Variants of a minibinder against a LytTR family regulator

The target was a two-component transcriptional regulator of the LytTR family, from Bacteroidota. Its binding site combined a helix near the start of the chain with a loop and helix end much further along.

Target sequence: MKNILIVEDDFLNRRLIKKVLQEENYKVLEAMSADEALKVLKYEKVDLAILDIHLGKTDGISLGHLIKSQFAIPFLYLTAFETQDIVRKAIATTPMGYLTKPFKSVDLINTVELALRNSESGPSPFLIVKDEDLNVRVPLSRISFLESDGNYLLVHCEHEVYRYRSTIKQAMDTLPSIQFIQTHRAFLVNKEKISHFNSKQLIVDGKSVPVSKNFLAHVQEALN

Starting binder, a helical protein of 82 residues: SSFFEEMRNLFEKFGFSEEQIEQLLKFLESILEEDDLEKRLEIFLEIVIEYYEKQGNSKESVRQFRKEFKKVLEKFLREQNQ

This is the structural model for those sequences.
Amino acid sequence: MKNILIVEDDFLNRRLIKKVLQEENYKVLEAMSADEALKVLKYEKVDLAILDIHLGKTDGISLGHLIKSQFAIPFLYLTAFETQDIVRKAIATTPMGYLTKPFKSVDLINTVELALRNSESGPSPFLIVKDEDLNVRVPLSRISFLESDGNYLLVHCEHEVYRYRSTIKQAMDTLPSIQFIQTHRAFLVNKEKISHFNSKQLIVDGKSVPVSKNFLAHVQEALN
Amino acid sequence: SSFFEEMRNLFEKFGFSEEQIEQLLKFLESILEEDDLEKRLEIFLEIVIEYYEKQGNSKESVRQFRKEFKKVLEKFLREQNQ
């Protein structure tokens, strides 16, 4: 079952879209603002977001930029008659498509289905981190790198470090190999967050991560 | 136009603002262009009733609104099948 987030501040618009999508067996999550949407994206699995360009005080294009940079999920815009400048800015966020208001239910359904099929498929990418009795869902897009610390892995994100009982080998079994690469016996790095590299180190979200001799060839091949 | 006038009068009777009524009539216009008109109108009814209920209207008022709303829609649907 696919999870669709609707970001729309108008109650009637939001509920109409929700009802149409629920009839097609989608799970629908709702947000009335960019701030609510970001909270949902941090804590819930979302396979597609539908963004109204006009969200009261905050425009949906700004939210589209954040989704592209921080969550790596596909999204669509709901649009009305927009200026060329607004259209250009929206296109720059690389949405999976647009839906012009007012729209027919069949057009909504087809646009959503196409967006889901054309996105690189896979379940919503989270790492589950057990913190005592709580399961914390950490989006893979927020992870800079993992570091081994005894019997624990440190999950380094931009502003937080999570810690759970695991090994680099176990993490490699659960994390996508296209996205994460081992650079050292104790380090597993998100390839999408590498800004600089040489034979001895990588810069990952502004932090230095080592490359050992045993992993150098592997890292060089993976980074092309 | 008798249908849209009846819908406007219904929404006015039940306390919708002029701005809300214009929005609702615009939605209704788009629905009339869709296939499966009866299904789309039923969805429209349920969404508007849900909104009306959430505004704190009494259960009795909600039931009366639903009854009158349905009558307008059923009249329209009968006229479409001529």

On the target, the site ran from Asp10 along a helix bearing Phe11, Leu12, Arg15, Leu16, Lys19 and Glu23, and also took in Pro102 to Ser105. Below, target residues are labelled as such, and all others belong to the binder. Every structure and every verdict on binding came from computation, and none was measured. Each mutant was built on the best design so far, called the baseline, and compared with it.

The mutant p.Leu24Ile + p.Ser30Met + p.Glu33Met, set against the starting design, was predicted to be far better. In the binder's second helix, Ser30 had made no steady contact, whereas Met30 lay against target Pro102 and Phe103. Met33 kept its predecessor's contact with target Lys104 and added target Pro102, while Ile24 still touched target Leu12. Flexible nonpolar side chains probably suited this partly hydrophobic loop, though no change was tested alone. This mutant became the baseline.

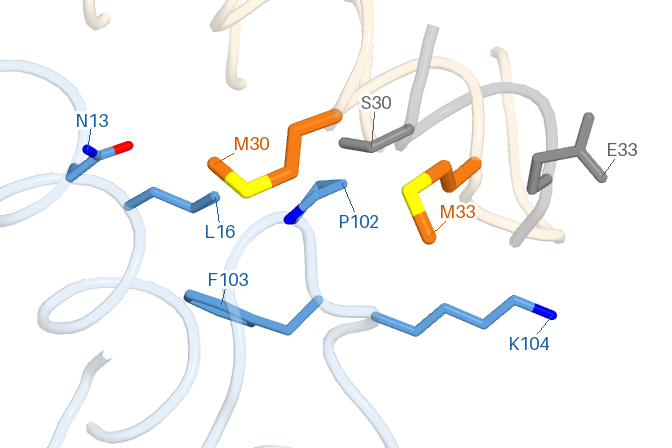
The changes p.Ser30Met + p.Glu33Met near target Pro102, Phe103 and Lys104, with old side chains gray, new ones orange and target residues blue. The close-ups each come from a single predicted structure, whose polar contacts are dashed; a bond that most other predictions lack is treated as absent in the text.

Once p.Glu50Asp + p.Tyr51Met was introduced, the binder was predicted to bind far more loosely. In the third helix, the shorter Asp50 kept the salt bridge to target Arg15 but no longer reached target Phe11. Met51 lost target Leu12, and Lys54 also slipped off target Phe11. Poorer coverage of this hydrophobic patch was the likely cost, and the baseline stood.

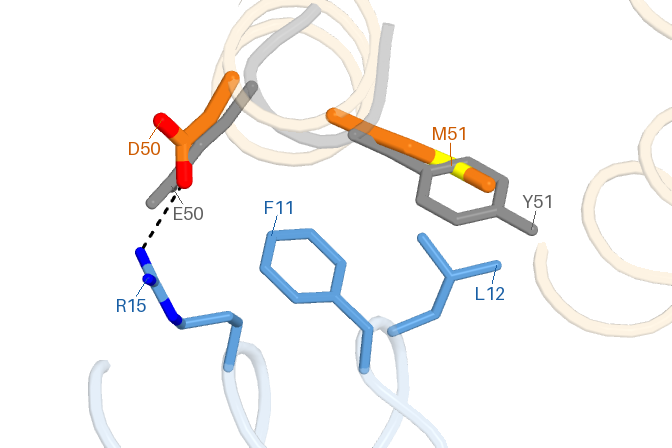
The changes p.Glu50Asp + p.Tyr51Met beside target Phe11, Leu12 and Arg15.

As for p.Asp35Ser + p.Val48Ile + p.Glu50Met, it weakened predicted affinity and was dropped. Positions 35 and 48 had only grazed the target. Met50 rested on target Phe11 and Arg15 but, being uncharged, could not replace the glutamate's salt bridge, which may explain the decline.

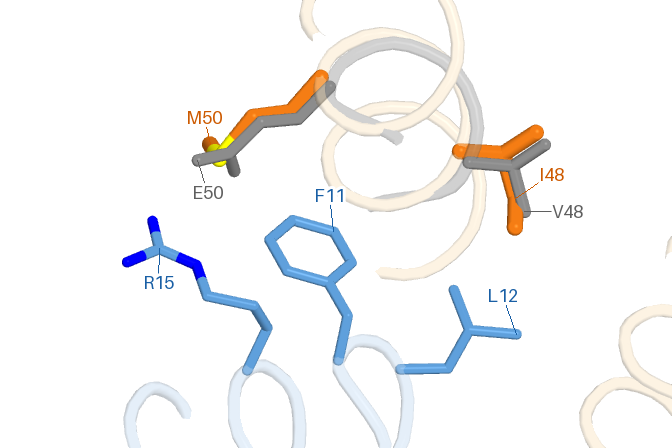
The changes p.Val48Ile + p.Glu50Met with target Phe11, Leu12 and Arg15.

The mutant p.Glu34Asp + p.Ile43Leu was computed to be better than the baseline and replaced it. In the loop after the second helix, Asp34 preserved the hydrogen bonds to the backbone and side chain of target Ser105. Ile43 had only brushed the target helix, whereas Leu43 settled against target Lys19, perhaps because its different branching fitted the lysine's hydrocarbon stem.

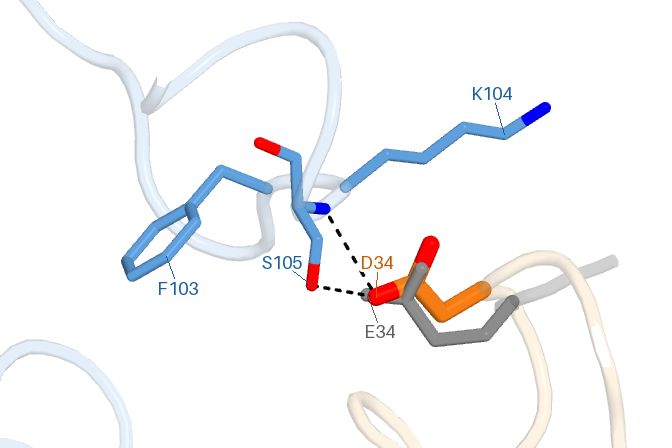
The change p.Glu34Asp beside target Phe103, Lys104 and Ser105.

With p.Met33Ile + p.Glu46Phe + p.Glu50Phe in place, modelled binding was much looser, and the baseline was kept. Ile33 gained contact with target Phe103, but the phenylalanines removed the salt bridges from Glu46 to target Lys19 and from Glu50 to target Arg15. Aromatic rings seemed poor substitutes for acids opposite this basic stretch.

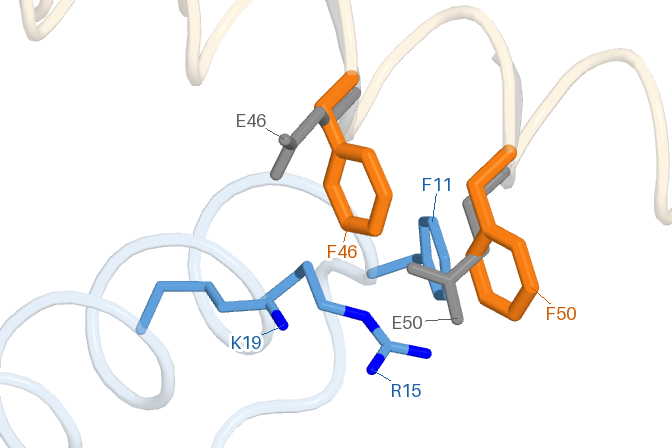
The changes p.Glu46Phe + p.Glu50Phe with target Phe11, Arg15 and Lys19.

The combination p.Ile47Lys + p.Glu50Arg + p.Tyr51Gln greatly weakened predicted affinity and was discarded. The mutant could not be placed reliably on the target, so its contacts were unknown. Ile47 had nestled among target Leu12, Arg15, Leu16 and Lys19, and positive charges at 47 and 50 plausibly both spoiled that packing and repelled the basic residues.

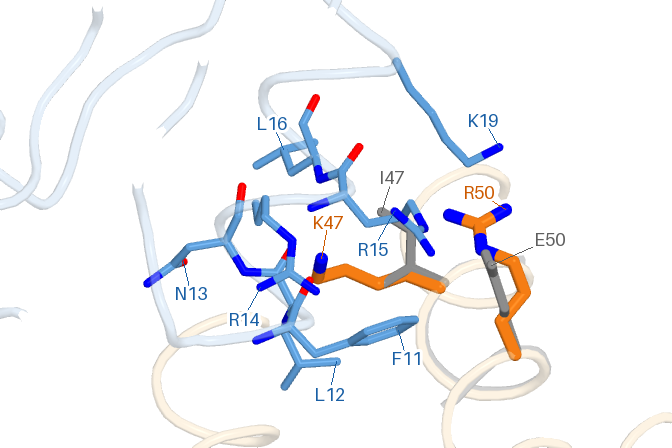
The changes p.Ile47Lys + p.Glu50Arg, laid onto the earlier design's pose, near target Phe11, Leu12, Arg15, Leu16 and Lys19.

Against the baseline, p.Leu43Arg + p.Lys54Asp + p.Phe76Tyr was predicted to be worse and was not kept. Arg43 traded packing on target Lys19 for a salt bridge to target Glu23 and a hydrogen bond to target Ser105. Asp54 still touched target Phe11 and removed a positive charge near target Arg15, while position 76 stayed out of contact. These seemingly favorable contacts did not explain the result.

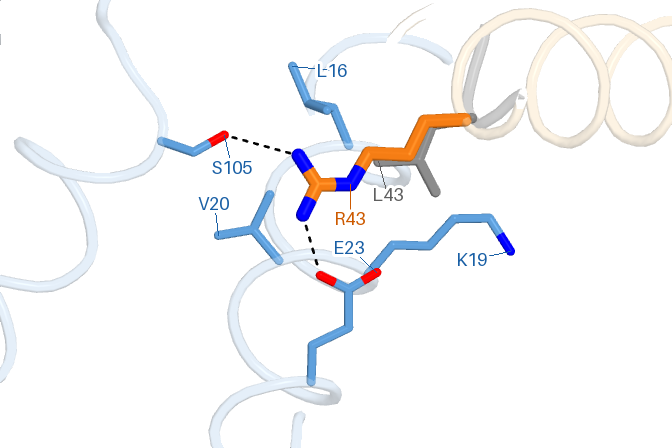
The change p.Leu43Arg among target Lys19, Glu23 and Ser105.

Once p.Phe27Tyr + p.Leu43Met + p.Lys54Phe was made, the binder was expected to hold the target far more loosely, so the baseline remained. Phe27, in the second helix, had covered target Leu12 and Leu16. Tyr27 left the latter and hydrogen bonded to target Asp10, suggesting that its hydroxyl drew the ring toward polar neighbors. Met43 widened its contacts and Phe54 stayed on target Phe11, but Glu50 lost its packing against target Arg15.

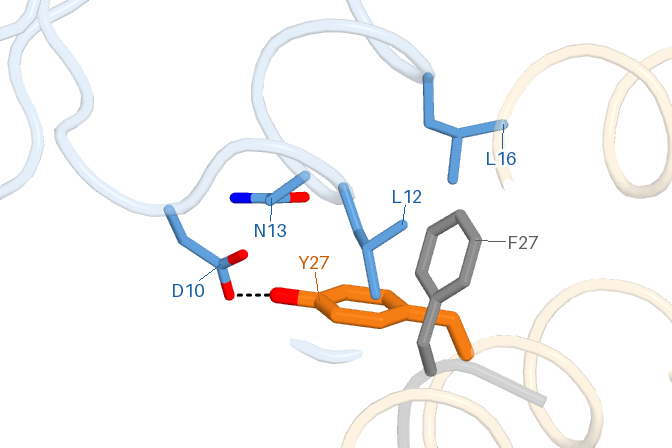
The change p.Phe27Tyr with target Asp10, Leu12, Asn13 and Leu16.

The pair p.Leu43Tyr + p.Glu50Tyr sharply lowered computed affinity and was set aside. Tyr43 added contact with target Leu16 and a hydrogen bond to target Glu23. Tyr50 kept the packing at its position but gave up the salt bridge to target Arg15, a loss that may have outweighed those gains.

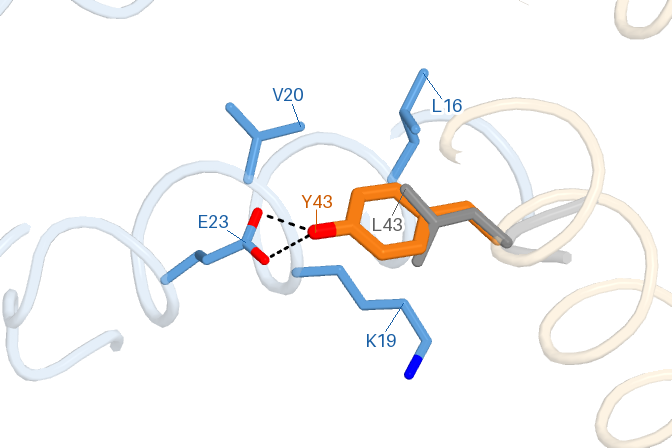
The change p.Leu43Tyr near target Leu16, Lys19 and Glu23.

The mutant p.Gln23Ser + p.Asp34Glu + p.Glu50Asp was modelled as far worse than the baseline, which stood. Ser23 lost the glutamine's hydrogen bond to target Asp10, while Glu34 made the same contacts as Asp34. Asp50 retained its salt bridge but no longer lay against target Phe11 and Arg15, suggesting that charge alone was insufficient there.

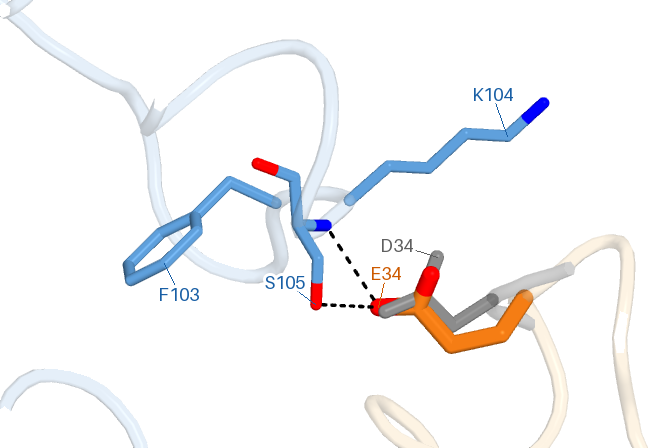
The change p.Asp34Glu beside target Lys104 and Ser105.

With p.Asp34Glu + p.Arg40Ala + p.Glu46Asp in place, the binder was predicted to bind more tightly, and this became the baseline. Glu34 maintained the hydrogen bonds to target Ser105, whereas Ala40 lost the arginine's bond to that residue and Asp46 lost the salt bridge to target Lys19. Meanwhile Met33 gained contact with target Phe103 and Lys104. Closer seating on that loop might have helped, but the changed residues' own contacts did not explain the gain.

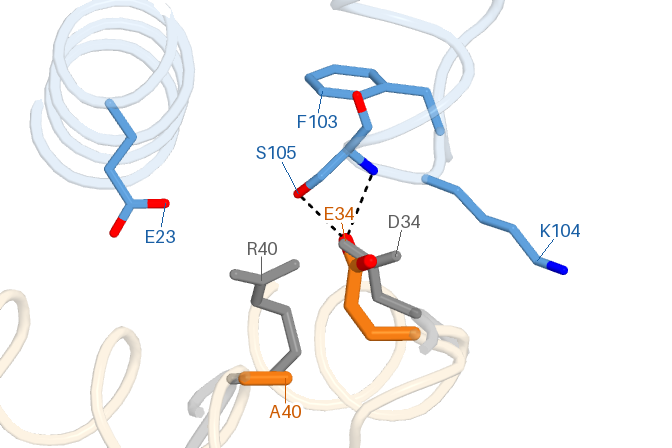
The changes p.Asp34Glu + p.Arg40Ala with target Glu23, Lys104 and Ser105.

As for p.Phe27Trp + p.Ile47Val + p.Glu50Asp, it greatly reduced predicted affinity and was dropped. No trustworthy bound arrangement emerged. Enlarging one side chain and shortening two others, all facing the target helix, may have disrupted the fit.

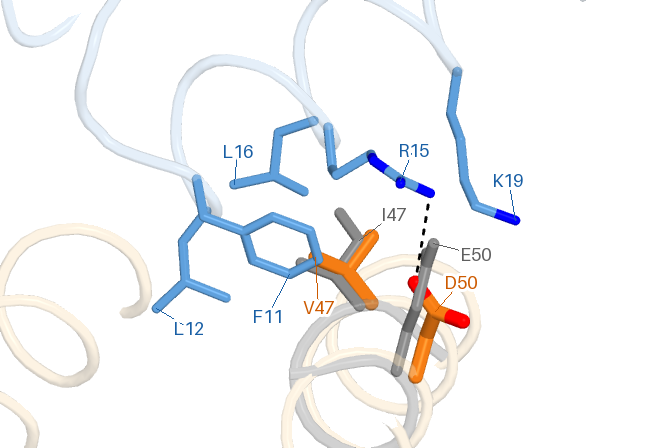
The changes p.Ile47Val + p.Glu50Asp near target Phe11, Leu12, Arg15 and Leu16.

Compared with the baseline, p.Glu34Asp + p.Glu50Tyr + p.Tyr51Met was predicted to be far worse and was discarded. Asp34 held target Ser105 but lost target Lys104, Tyr50 lacked the salt bridge, and Met51 missed target Leu12. Since Asp34 had served in an earlier baseline, the other two changes were the likelier causes.

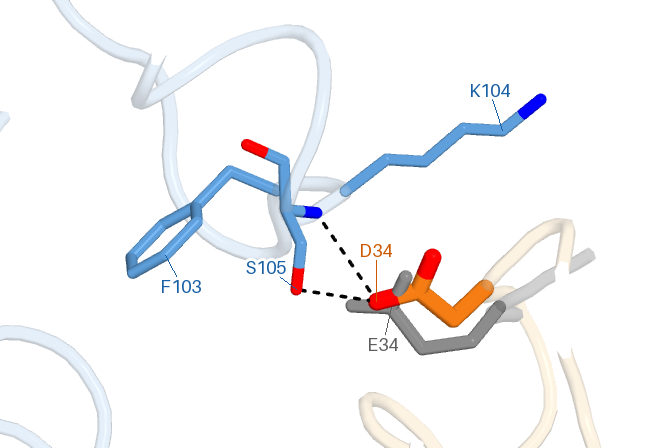
The change p.Glu34Asp with target Phe103, Lys104 and Ser105.

Once p.Asn9Arg + p.Gln23Ser + p.Glu29Lys was introduced, the binder was predicted to bind about as before, and the baseline was retained. Positions 9 and 29 made no lasting contact in either form. Ser23 again lost the hydrogen bond to target Asp10, apparently at little cost, which pointed to Asp50 as the main liability in the earlier Ser23 mutant.

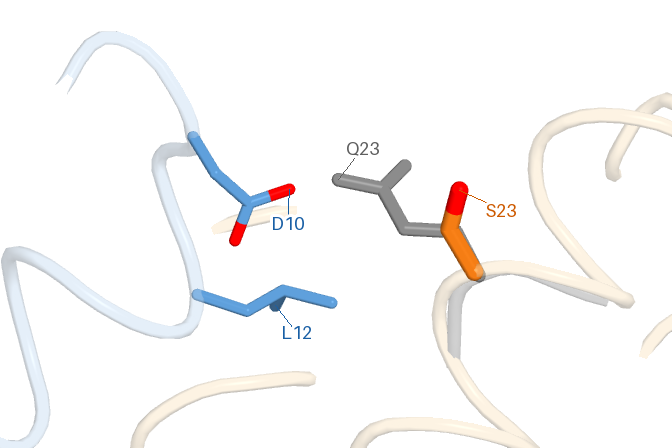
The change p.Gln23Ser beside target Asp10 and Leu12.

The combination p.Phe27Tyr + p.Leu43Ser + p.Tyr51Arg strongly weakened modelled affinity and was not carried forward. Tyr27 again left target Leu16 for target Asp10 and Asn13, and Arg51 lost target Leu12. Ser43 hydrogen bonded to target Lys19, but this probably could not compensate for the lost hydrophobic contact.

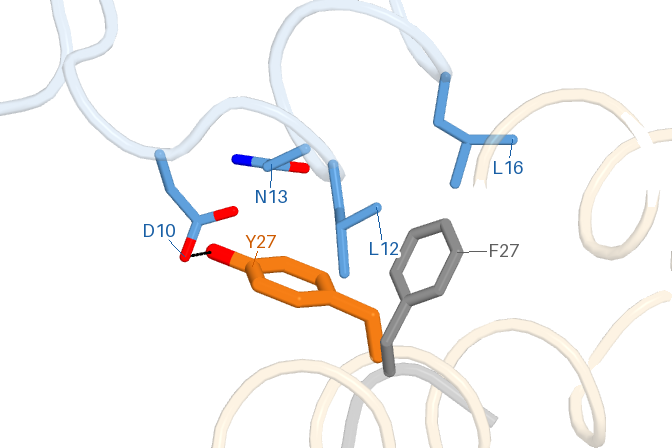
The change p.Phe27Tyr among target Asp10, Leu12, Asn13 and Leu16.

The mutant p.Glu34Leu + p.Lys39His + p.Leu43Tyr was computed to be worse than the baseline. Leu34 touched target Leu16 and Ser105, but its side chain could form no hydrogen bonds. His39 replaced a salt bridge to target Glu23 with a hydrogen bond and packing, and although Tyr43 broadened its contacts, Met33 lost target Phe103 and Lys104. Weaker anchoring at that end of the site was a plausible cause.

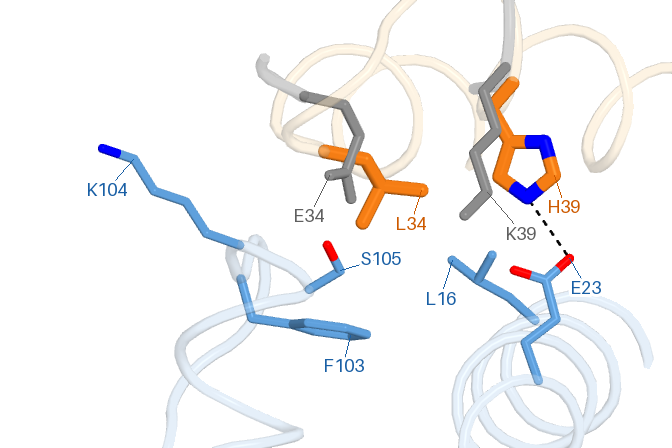
The changes p.Glu34Leu + p.Lys39His with target Leu16, Glu23 and Ser105.

The best design overall was therefore the standing baseline, p.Leu24Ile + p.Ser30Met + p.Glu33Met + p.Arg40Ala + p.Ile43Leu + p.Glu46Asp, with position 34 back at its original glutamate. It was predicted to bind far better than the start, with a confidently modelled interface.

Final sequence: SSFFEEMRNLFEKFGFSEEQIEQILKFLEMILMEDDLEKALELFLDIVIEYYEKQGNSKESVRQFRKEFKKVLEKFLREQNQ

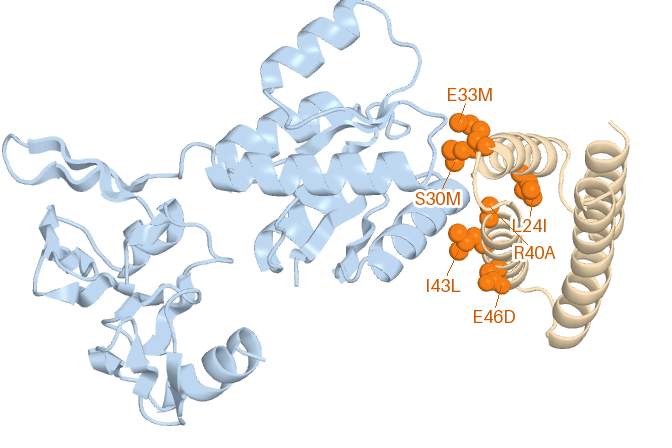
The whole final complex, with the target pale blue, the binder pale orange and side chains that differ from the start as orange spheres.

Because changes always came in groups, the preferences at single positions remained inferences. The predictions favored a hydrophobic center of Phe27, Ile47 and Tyr51 over target Phe11, Leu12 and Leu16. Beside it they favored Glu50, which had both the charge to pair with target Arg15 and the length to reach target Phe11. They also favored methionines at 30 and 33 against target Pro102 and Phe103, either acid at 34 to hydrogen bond with target Ser105, and leucine at 43 against target Lys19. The polar contacts of Gln23, Arg40 and Glu46 appeared dispensable. The predictions argued against shortening Glu50 or removing its negative charge, enlarging Phe27, and replacing Ile47 or Tyr51, and extra contacts from larger residues at 43 never came with an improvement.